User: The target is a UBN2_3 domain-containing protein from asterids, possibly just one domain of it: MASRAPCTFNIGNQTSTIETLTGTNFKRWKEDIGIQLGLMDLDIVLRKDEFPKPTEQSSIDEKAKYEKWKRVNCLCLMIIKRSISHNLIGALPEIEKAKKFFDDIAEKYQVI
The starting minibinder has 67 residues: SSEYLERLMIQKKILTSFLDFLDDGGDREAAEQLIEEFKREYSDHPEVMPEISSLLKDIIEEFFSNQ
Where do they meet?

Advisor: The site is mostly helical. Binder helix 1 lays Y4 and R7 against target loop residue T17, L8 against target Q36 and L39, and L15 against target M40. On binder helix 3, E51 meets target S16, while L55, I59 and E62 cover a hydrophobic target patch of C74, L75, M78 and I79. Salt bridges join binder K12, D23 and D58 to target D41, R71 and R82, respectively.

All structures and changes in binding here are computed predictions, unconfirmed by measurement. Each design is made from and compared with the reference, the best design so far.

User: What do D58Y and E62N do to the starting binder?

Advisor: The design scores far below the reference. On helix 3, D58 pairs with target R82 and E62 lies against target C74 and M78. The mutations remove both negative charges. Losing the salt bridge may matter, but the variant cannot be placed reliably, so its contacts are unknown.

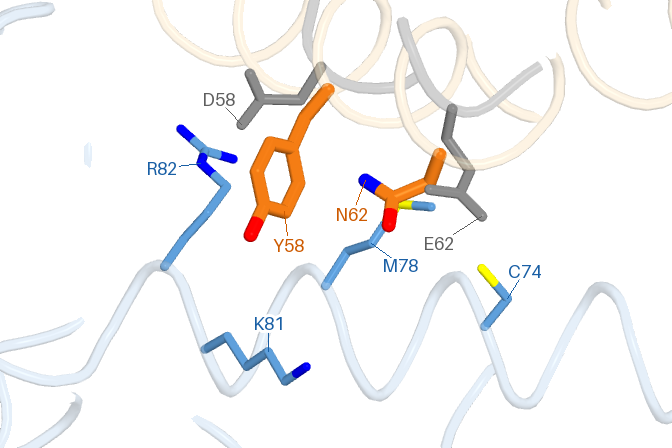
D58Y and E62N near target C74, M78 and R82, with old side chains gray, new ones orange and target residues blue. Each close-up shows one of several predicted models, with close polar atoms joined by dashes; some don't hold up in repeat predictions, and the text doesn't count them.

User: How about K12F with D58E?

Advisor: This design is far less likely to bind, by the model, and its position is uncertain. K12 on helix 1 pairs with target D41 and hydrogen bonds to the backbone of target L39. A phenylalanine side chain can do neither. D58E keeps its charge, though its extra length could also contribute.

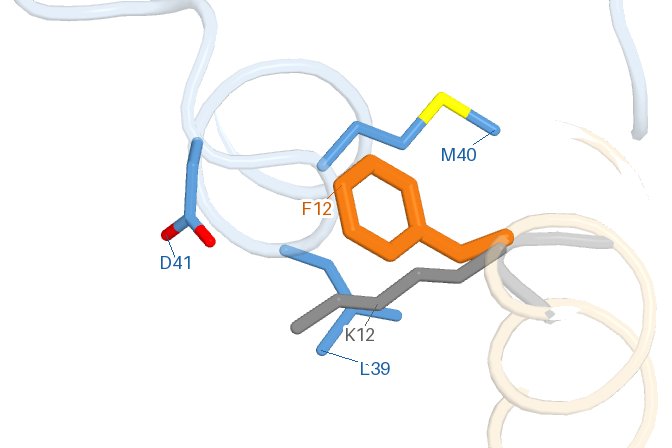
K12F overlaid on the reference pose, beside target L39, M40 and D41.

User: And Q11N together with L55G?

Advisor: The pair is predicted to be strongly deleterious. Q11 only grazes target Q36 and M40, whereas L55 rests against target I79 and R82. Glycine removes that side chain and tends to loosen helices, making it the likelier cause, although no dependable structure emerges.

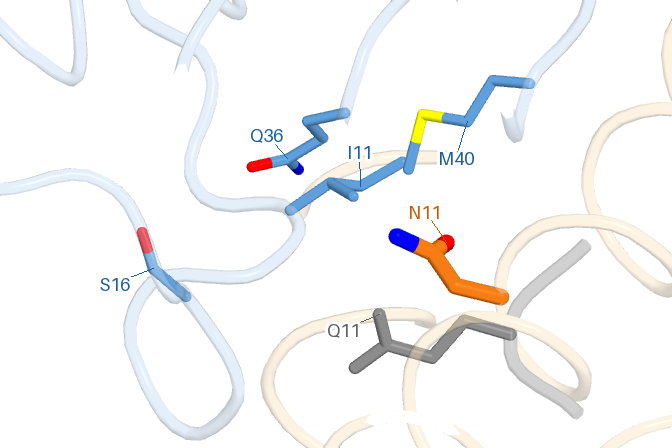
Q11N with target S16, Q36 and M40.

User: What happens with E51D and L55Q?

Advisor: The design underperforms badly in silico, with no clear placement. E51D shortens the side chain beside target S16, and L55Q puts a polar amide where leucine meets target I79. A poor match to that greasy surface is plausible, but the two effects cannot be separated.

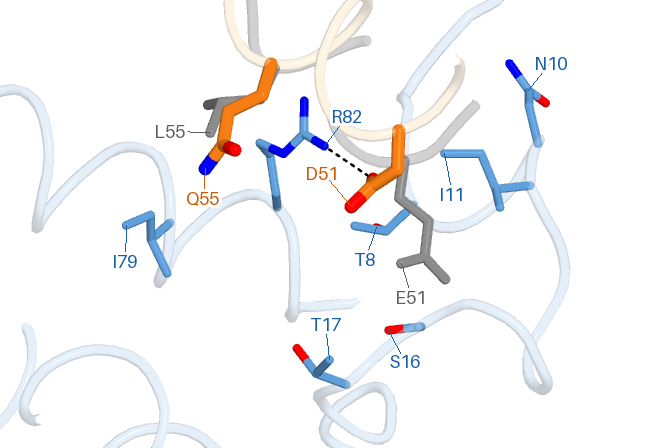
E51D and L55Q with target S16, T17, I79 and R82.

User: What about L8I and S54G?

Advisor: Together they are predicted to be beneficial, and this design becomes the reference. I8 keeps leucine's contacts with target Q36 and L39, while G54 gives up serine's hydrogen bond to target R82. Binder L5 now leans on target L39 in place of binder K12, and binder L19 leaves target L75. These contacts do not clearly explain the gain, and neither mutation can be credited alone.

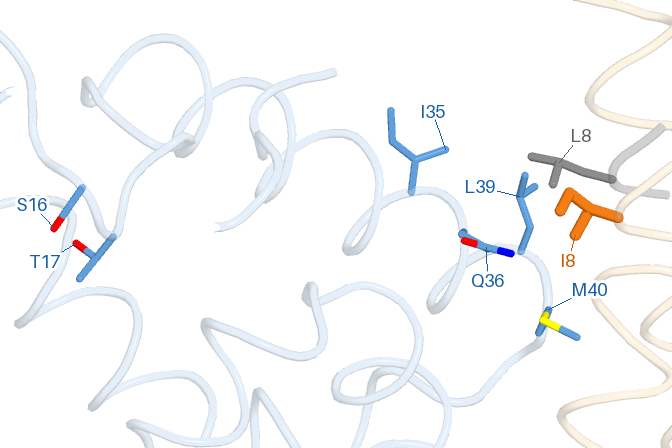
L8I among target I35, Q36, L39 and M40.

User: How do K12N and E62W fare?

Advisor: They score far below the new reference. N12 stays against target M40 and hydrogen bonds to the target L39 backbone, but the salt bridge to target D41 is gone. W62 adds target R71 to its contacts with C74 and M78. The added contacts may not repay the lost charge pair, or tryptophan may itself fit poorly.

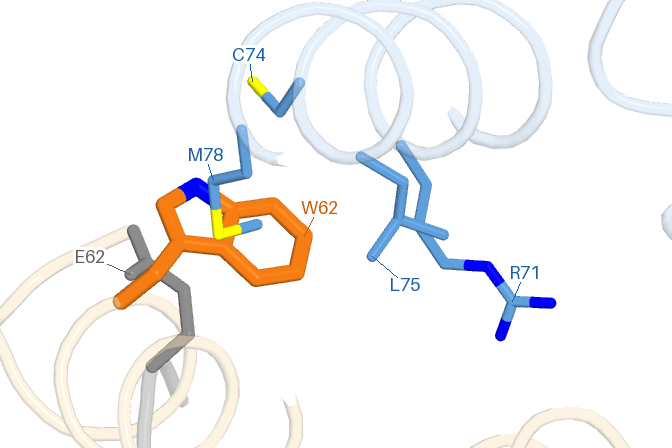
E62W beside target R71, C74 and M78.

User: What comes of G54L with L55M?

Advisor: The combination is predicted to be very harmful. Where glycine only skims target R82, L54 makes a backbone hydrogen bond to it. M55 keeps target I79 but trades target M78 and R82 for L75. Flexible methionine may fill the patch less well than leucine, though the contacts do not account for so large a drop.

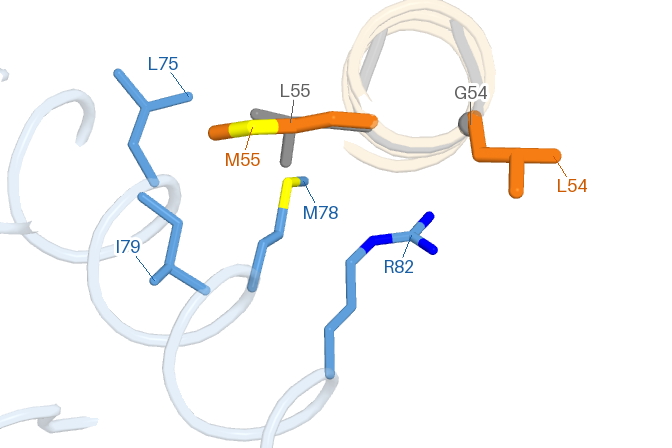
L55M and G54L near target L75, M78, I79 and R82, with the old binder overlaid on the new pose.

User: And K12E alone?

Advisor: By the model, binding becomes far less likely, and no reliable arrangement is found. K12 lies across target M40 and pairs with target D41. Glutamate would bring a negative charge toward that aspartate, so this single mutation suggests that the positive charge matters.

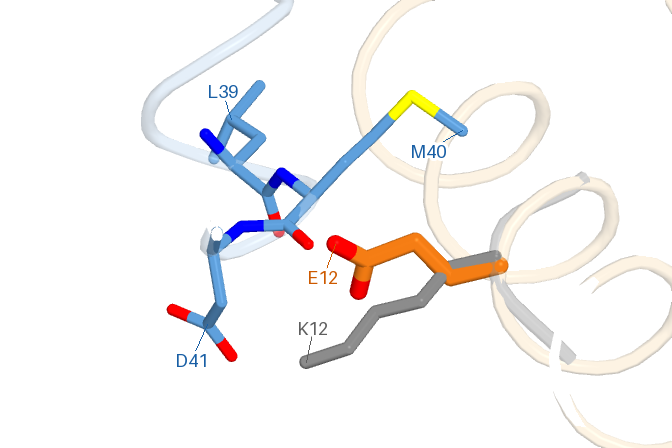
K12E overlaid on the reference pose, near target L39, M40 and D41.

User: What do G54Y and D58N do?

Advisor: This design underperforms by a wide margin in silico and cannot be docked with confidence. Both positions face target R82. Asparagine lacks the charge behind the D58 salt bridge, and tyrosine adds a large ring where there is no side chain. Either could be responsible.

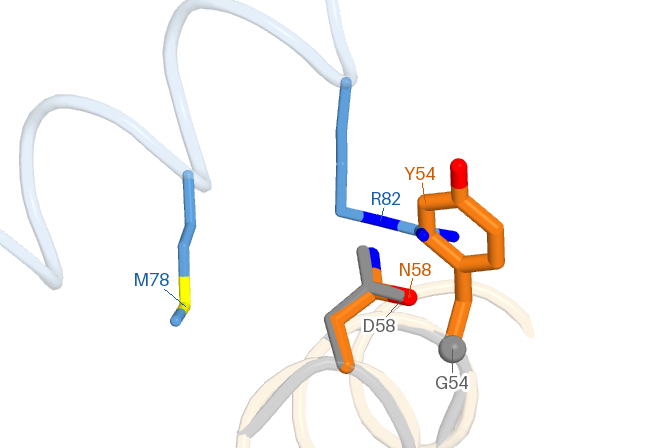
D58N and G54Y overlaid on the reference pose, by target M78 and R82.

User: How does Q11I compare?

Advisor: It scores far below the reference. Glutamine brushes target Q36 and M40, and isoleucine brushes only M40. The binder shifts, bringing its L55 against target L75. A side chain branched next to the backbone may sit awkwardly here, but such light contacts leave the loss largely unexplained.

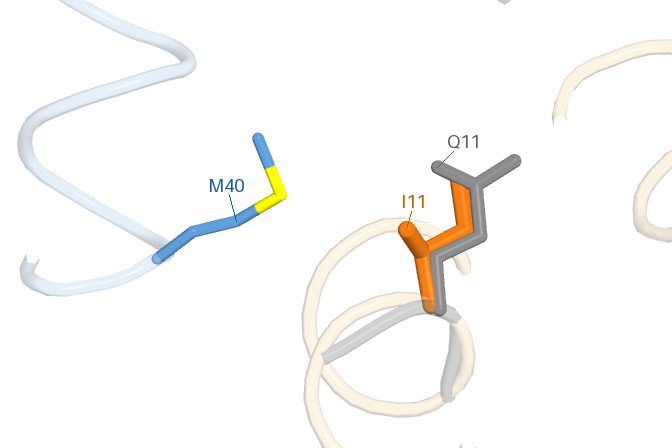
Q11I near target M40, with the old binder overlaid on the new pose.

User: What about L15R?

Advisor: The mutation is predicted to be strongly deleterious, and the binding geometry is unresolved. In the reference, L15 on helix 1 lightly touches target L42 and L75. Those hydrophobic surroundings probably accommodate a long, charged arginine poorly.

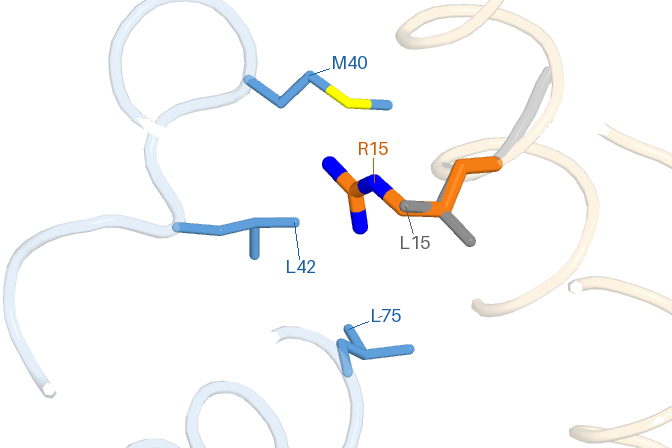
L15R overlaid on the reference pose, among target M40, L42 and L75.

User: And I59V?

Advisor: The design underperforms the reference in silico. Valine meets target L75 and M78 just as isoleucine does, and helix 1 even gains contacts with target M40, R71 and L75. Being a carbon smaller, valine may simply fill the same space less snugly.

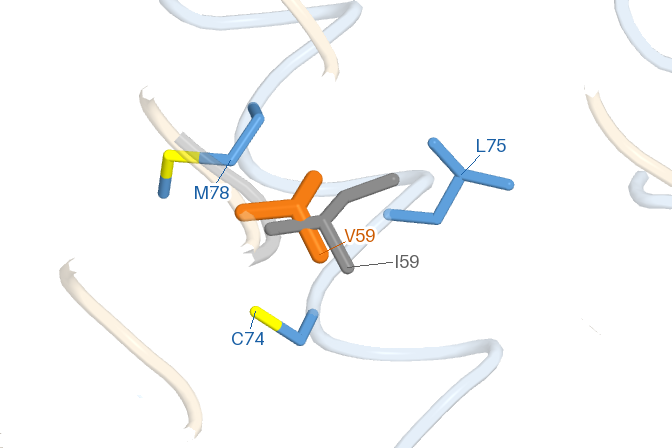
I59V against target C74, L75 and M78, with the old binder overlaid on the new pose.

User: What does Q11M do?

Advisor: This design is more likely to bind, by the model, and takes over as the reference. In place of glutamine's glancing contacts, M11 settles against target T17. Binder I8 also reaches T17, binder Y4 hydrogen bonds to its backbone, and binder L15 meets target M40, while binder L5 leaves target L39. Since isoleucine fares poorly here, methionine's unbranched reach probably matters more than hydrophobicity alone.

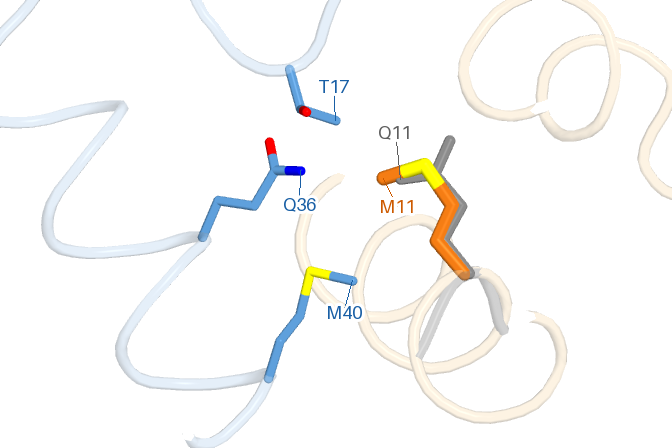
Q11M with target T17, Q36 and M40, with the old binder overlaid on the new pose.

User: How about L5I with E51N?

Advisor: The design outperforms the reference in silico, so both mutations carry forward. I5 rests on target L39, which leucine only grazes. N51 keeps glutamate's contacts with target S16 and T17, hydrogen bonds included, and also bonds to the target T15 backbone. An amide can both donate and accept hydrogen bonds, which may suit this loop. Binder I8 gains target M40 and binder E47 gains target T15, while binder K12 loses its bond to the target L39 backbone. Either mutation could supply the benefit.

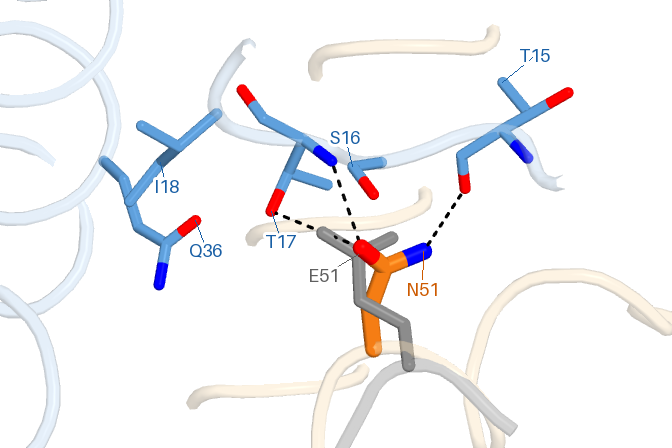
E51N beside target T15, S16 and T17.

User: What happens with E47M?

Advisor: It is predicted to be neutral, and the reference keeps E47. At this helix 3 position, methionine still touches target T15 but loses glutamate's hydrogen bond to it. That bond may be worth little, or nonpolar contact may compensate.

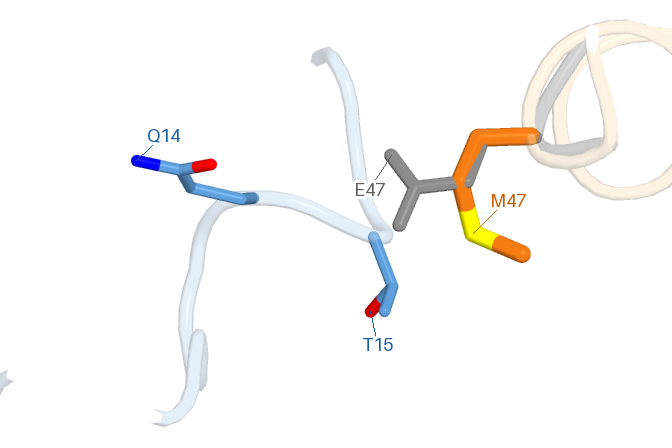
E47M next to target Q14 and T15.

User: And L15I plus I59Y?

Advisor: The pair scores far below the reference. Position 15 moves from target M40 to L42 and L75. Y59 keeps target L75, adds C74 and M78, and hydrogen bonds to the target R71 backbone. Despite further gains elsewhere, binder Y4, I5 and N51 lose contacts with target I35, L39 and T15, respectively. The bulkier ring may improve local contact at the expense of the wider fit, though L15I could share the blame.

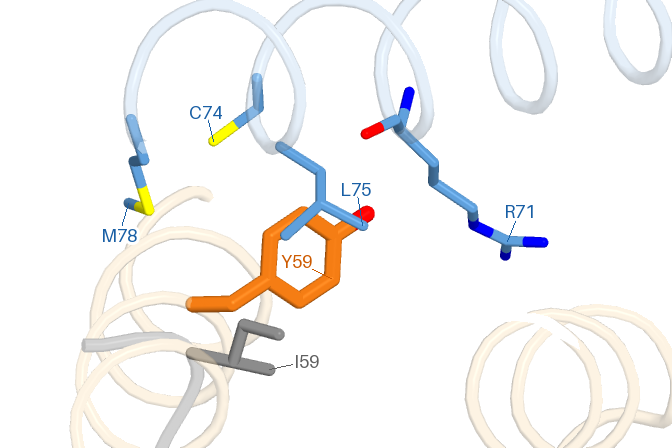
I59Y among target R71, C74, L75 and M78.

User: What do N51R and I59W give?

Advisor: They are predicted to be very harmful, leaving no trustworthy model of the complex. Arginine replaces the compact amide that bonds to target T15 and T17, and tryptophan is much larger than the isoleucine on target L75. Either may be too big for its place.

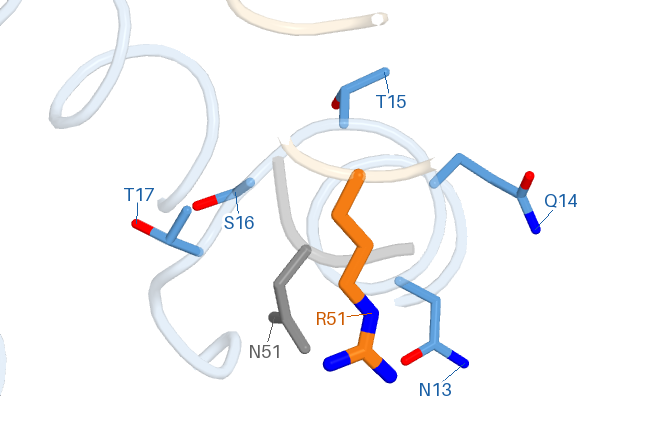
N51R along target N13 through T17.

User: How do Y4W and E62A fare?

Advisor: The design is far less likely to bind, by the model. W4 keeps the bond to the target T17 backbone and the contact with target I35, but lies against target D32 instead of T17. A62 leaves target C74 and scarcely reaches M78. Binder I8 and E47 also lose packing against the target loop. Thinner coverage in either region could explain the result.

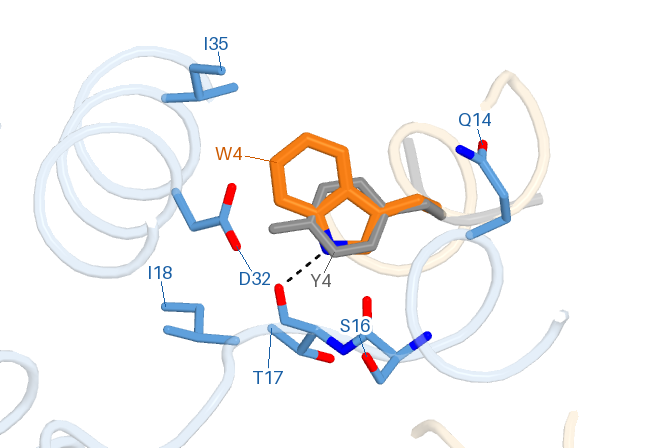
Y4W near target T17, D32 and I35, with the old binder overlaid on the new pose.

User: What about G54S and L55F?

Advisor: This design falls far short of the reference in silico. S54 restores the hydrogen bond to target R82, and F55 adds target L75 and R82 to leucine's contacts with M78 and I79. However, the binder shifts: its Y4 loses the bond to target T17, its I8 leaves target M40, and its M9 leaves target L39. The larger ring may lever helix 1 out of place, although its effect is not isolated.

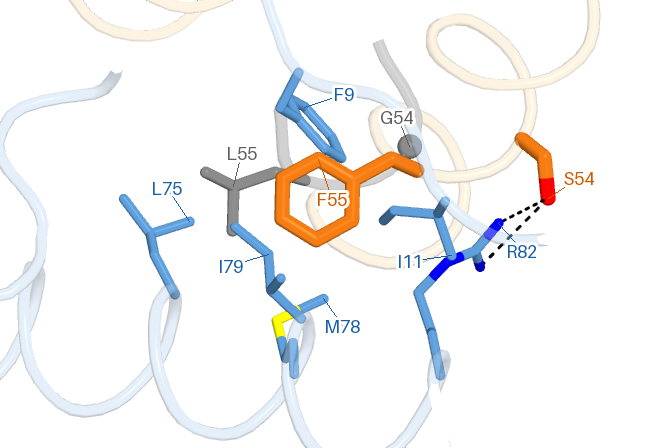
L55F and G54S with target L75, M78, I79 and R82.

User: Which design is best overall?

Advisor: The one carrying L5I, L8I, Q11M, E51N and S54G scores far above the start and has a confidently predicted interface. Its sequence is: SSEYIERIMIMKKILTSFLDFLDDGGDREAAEQLIEEFKREYSDHPEVMPNISGLLKDIIEEFFSNQ

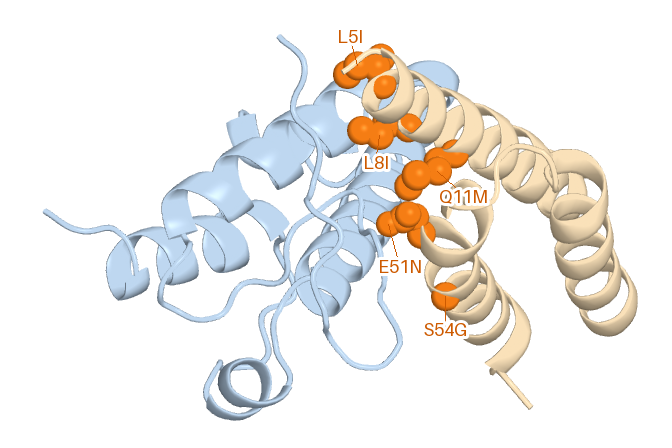
The final complex, with the target pale blue, the binder pale orange and side chains that differ from the start as orange spheres.

User: What does this target want from a binder?

Advisor: On binder helix 1, the predictions favor a largely nonpolar face: Y4 and an unbranched M11 at target T17, and I5, I8, M9 and L15 over target L39 and M40. On helix 3, they favor a small amide, N51, against the target T15 to T17 loop, and medium aliphatic side chains, L55 and I59, on target L75, M78 and I79. The best design also keeps glycine at 54 and E62 along target C74 and M78, while position 47 tolerates glutamate or methionine.

Around these patches, the predictions favor complementary charges, most clearly binder K12 opposite target D41. Binder D58 opposite target R82 is changed only in paired mutations, and binder D23 opposite target R71 is untested. The predictions disfavor losing the positive charge at 12, arginine at 15, isoleucine at 11 and valine at 59, as well as combinations that replace L55 or put an aromatic ring at 59. Extra local contact is a poor guide when the rest of the modelled interface gives way.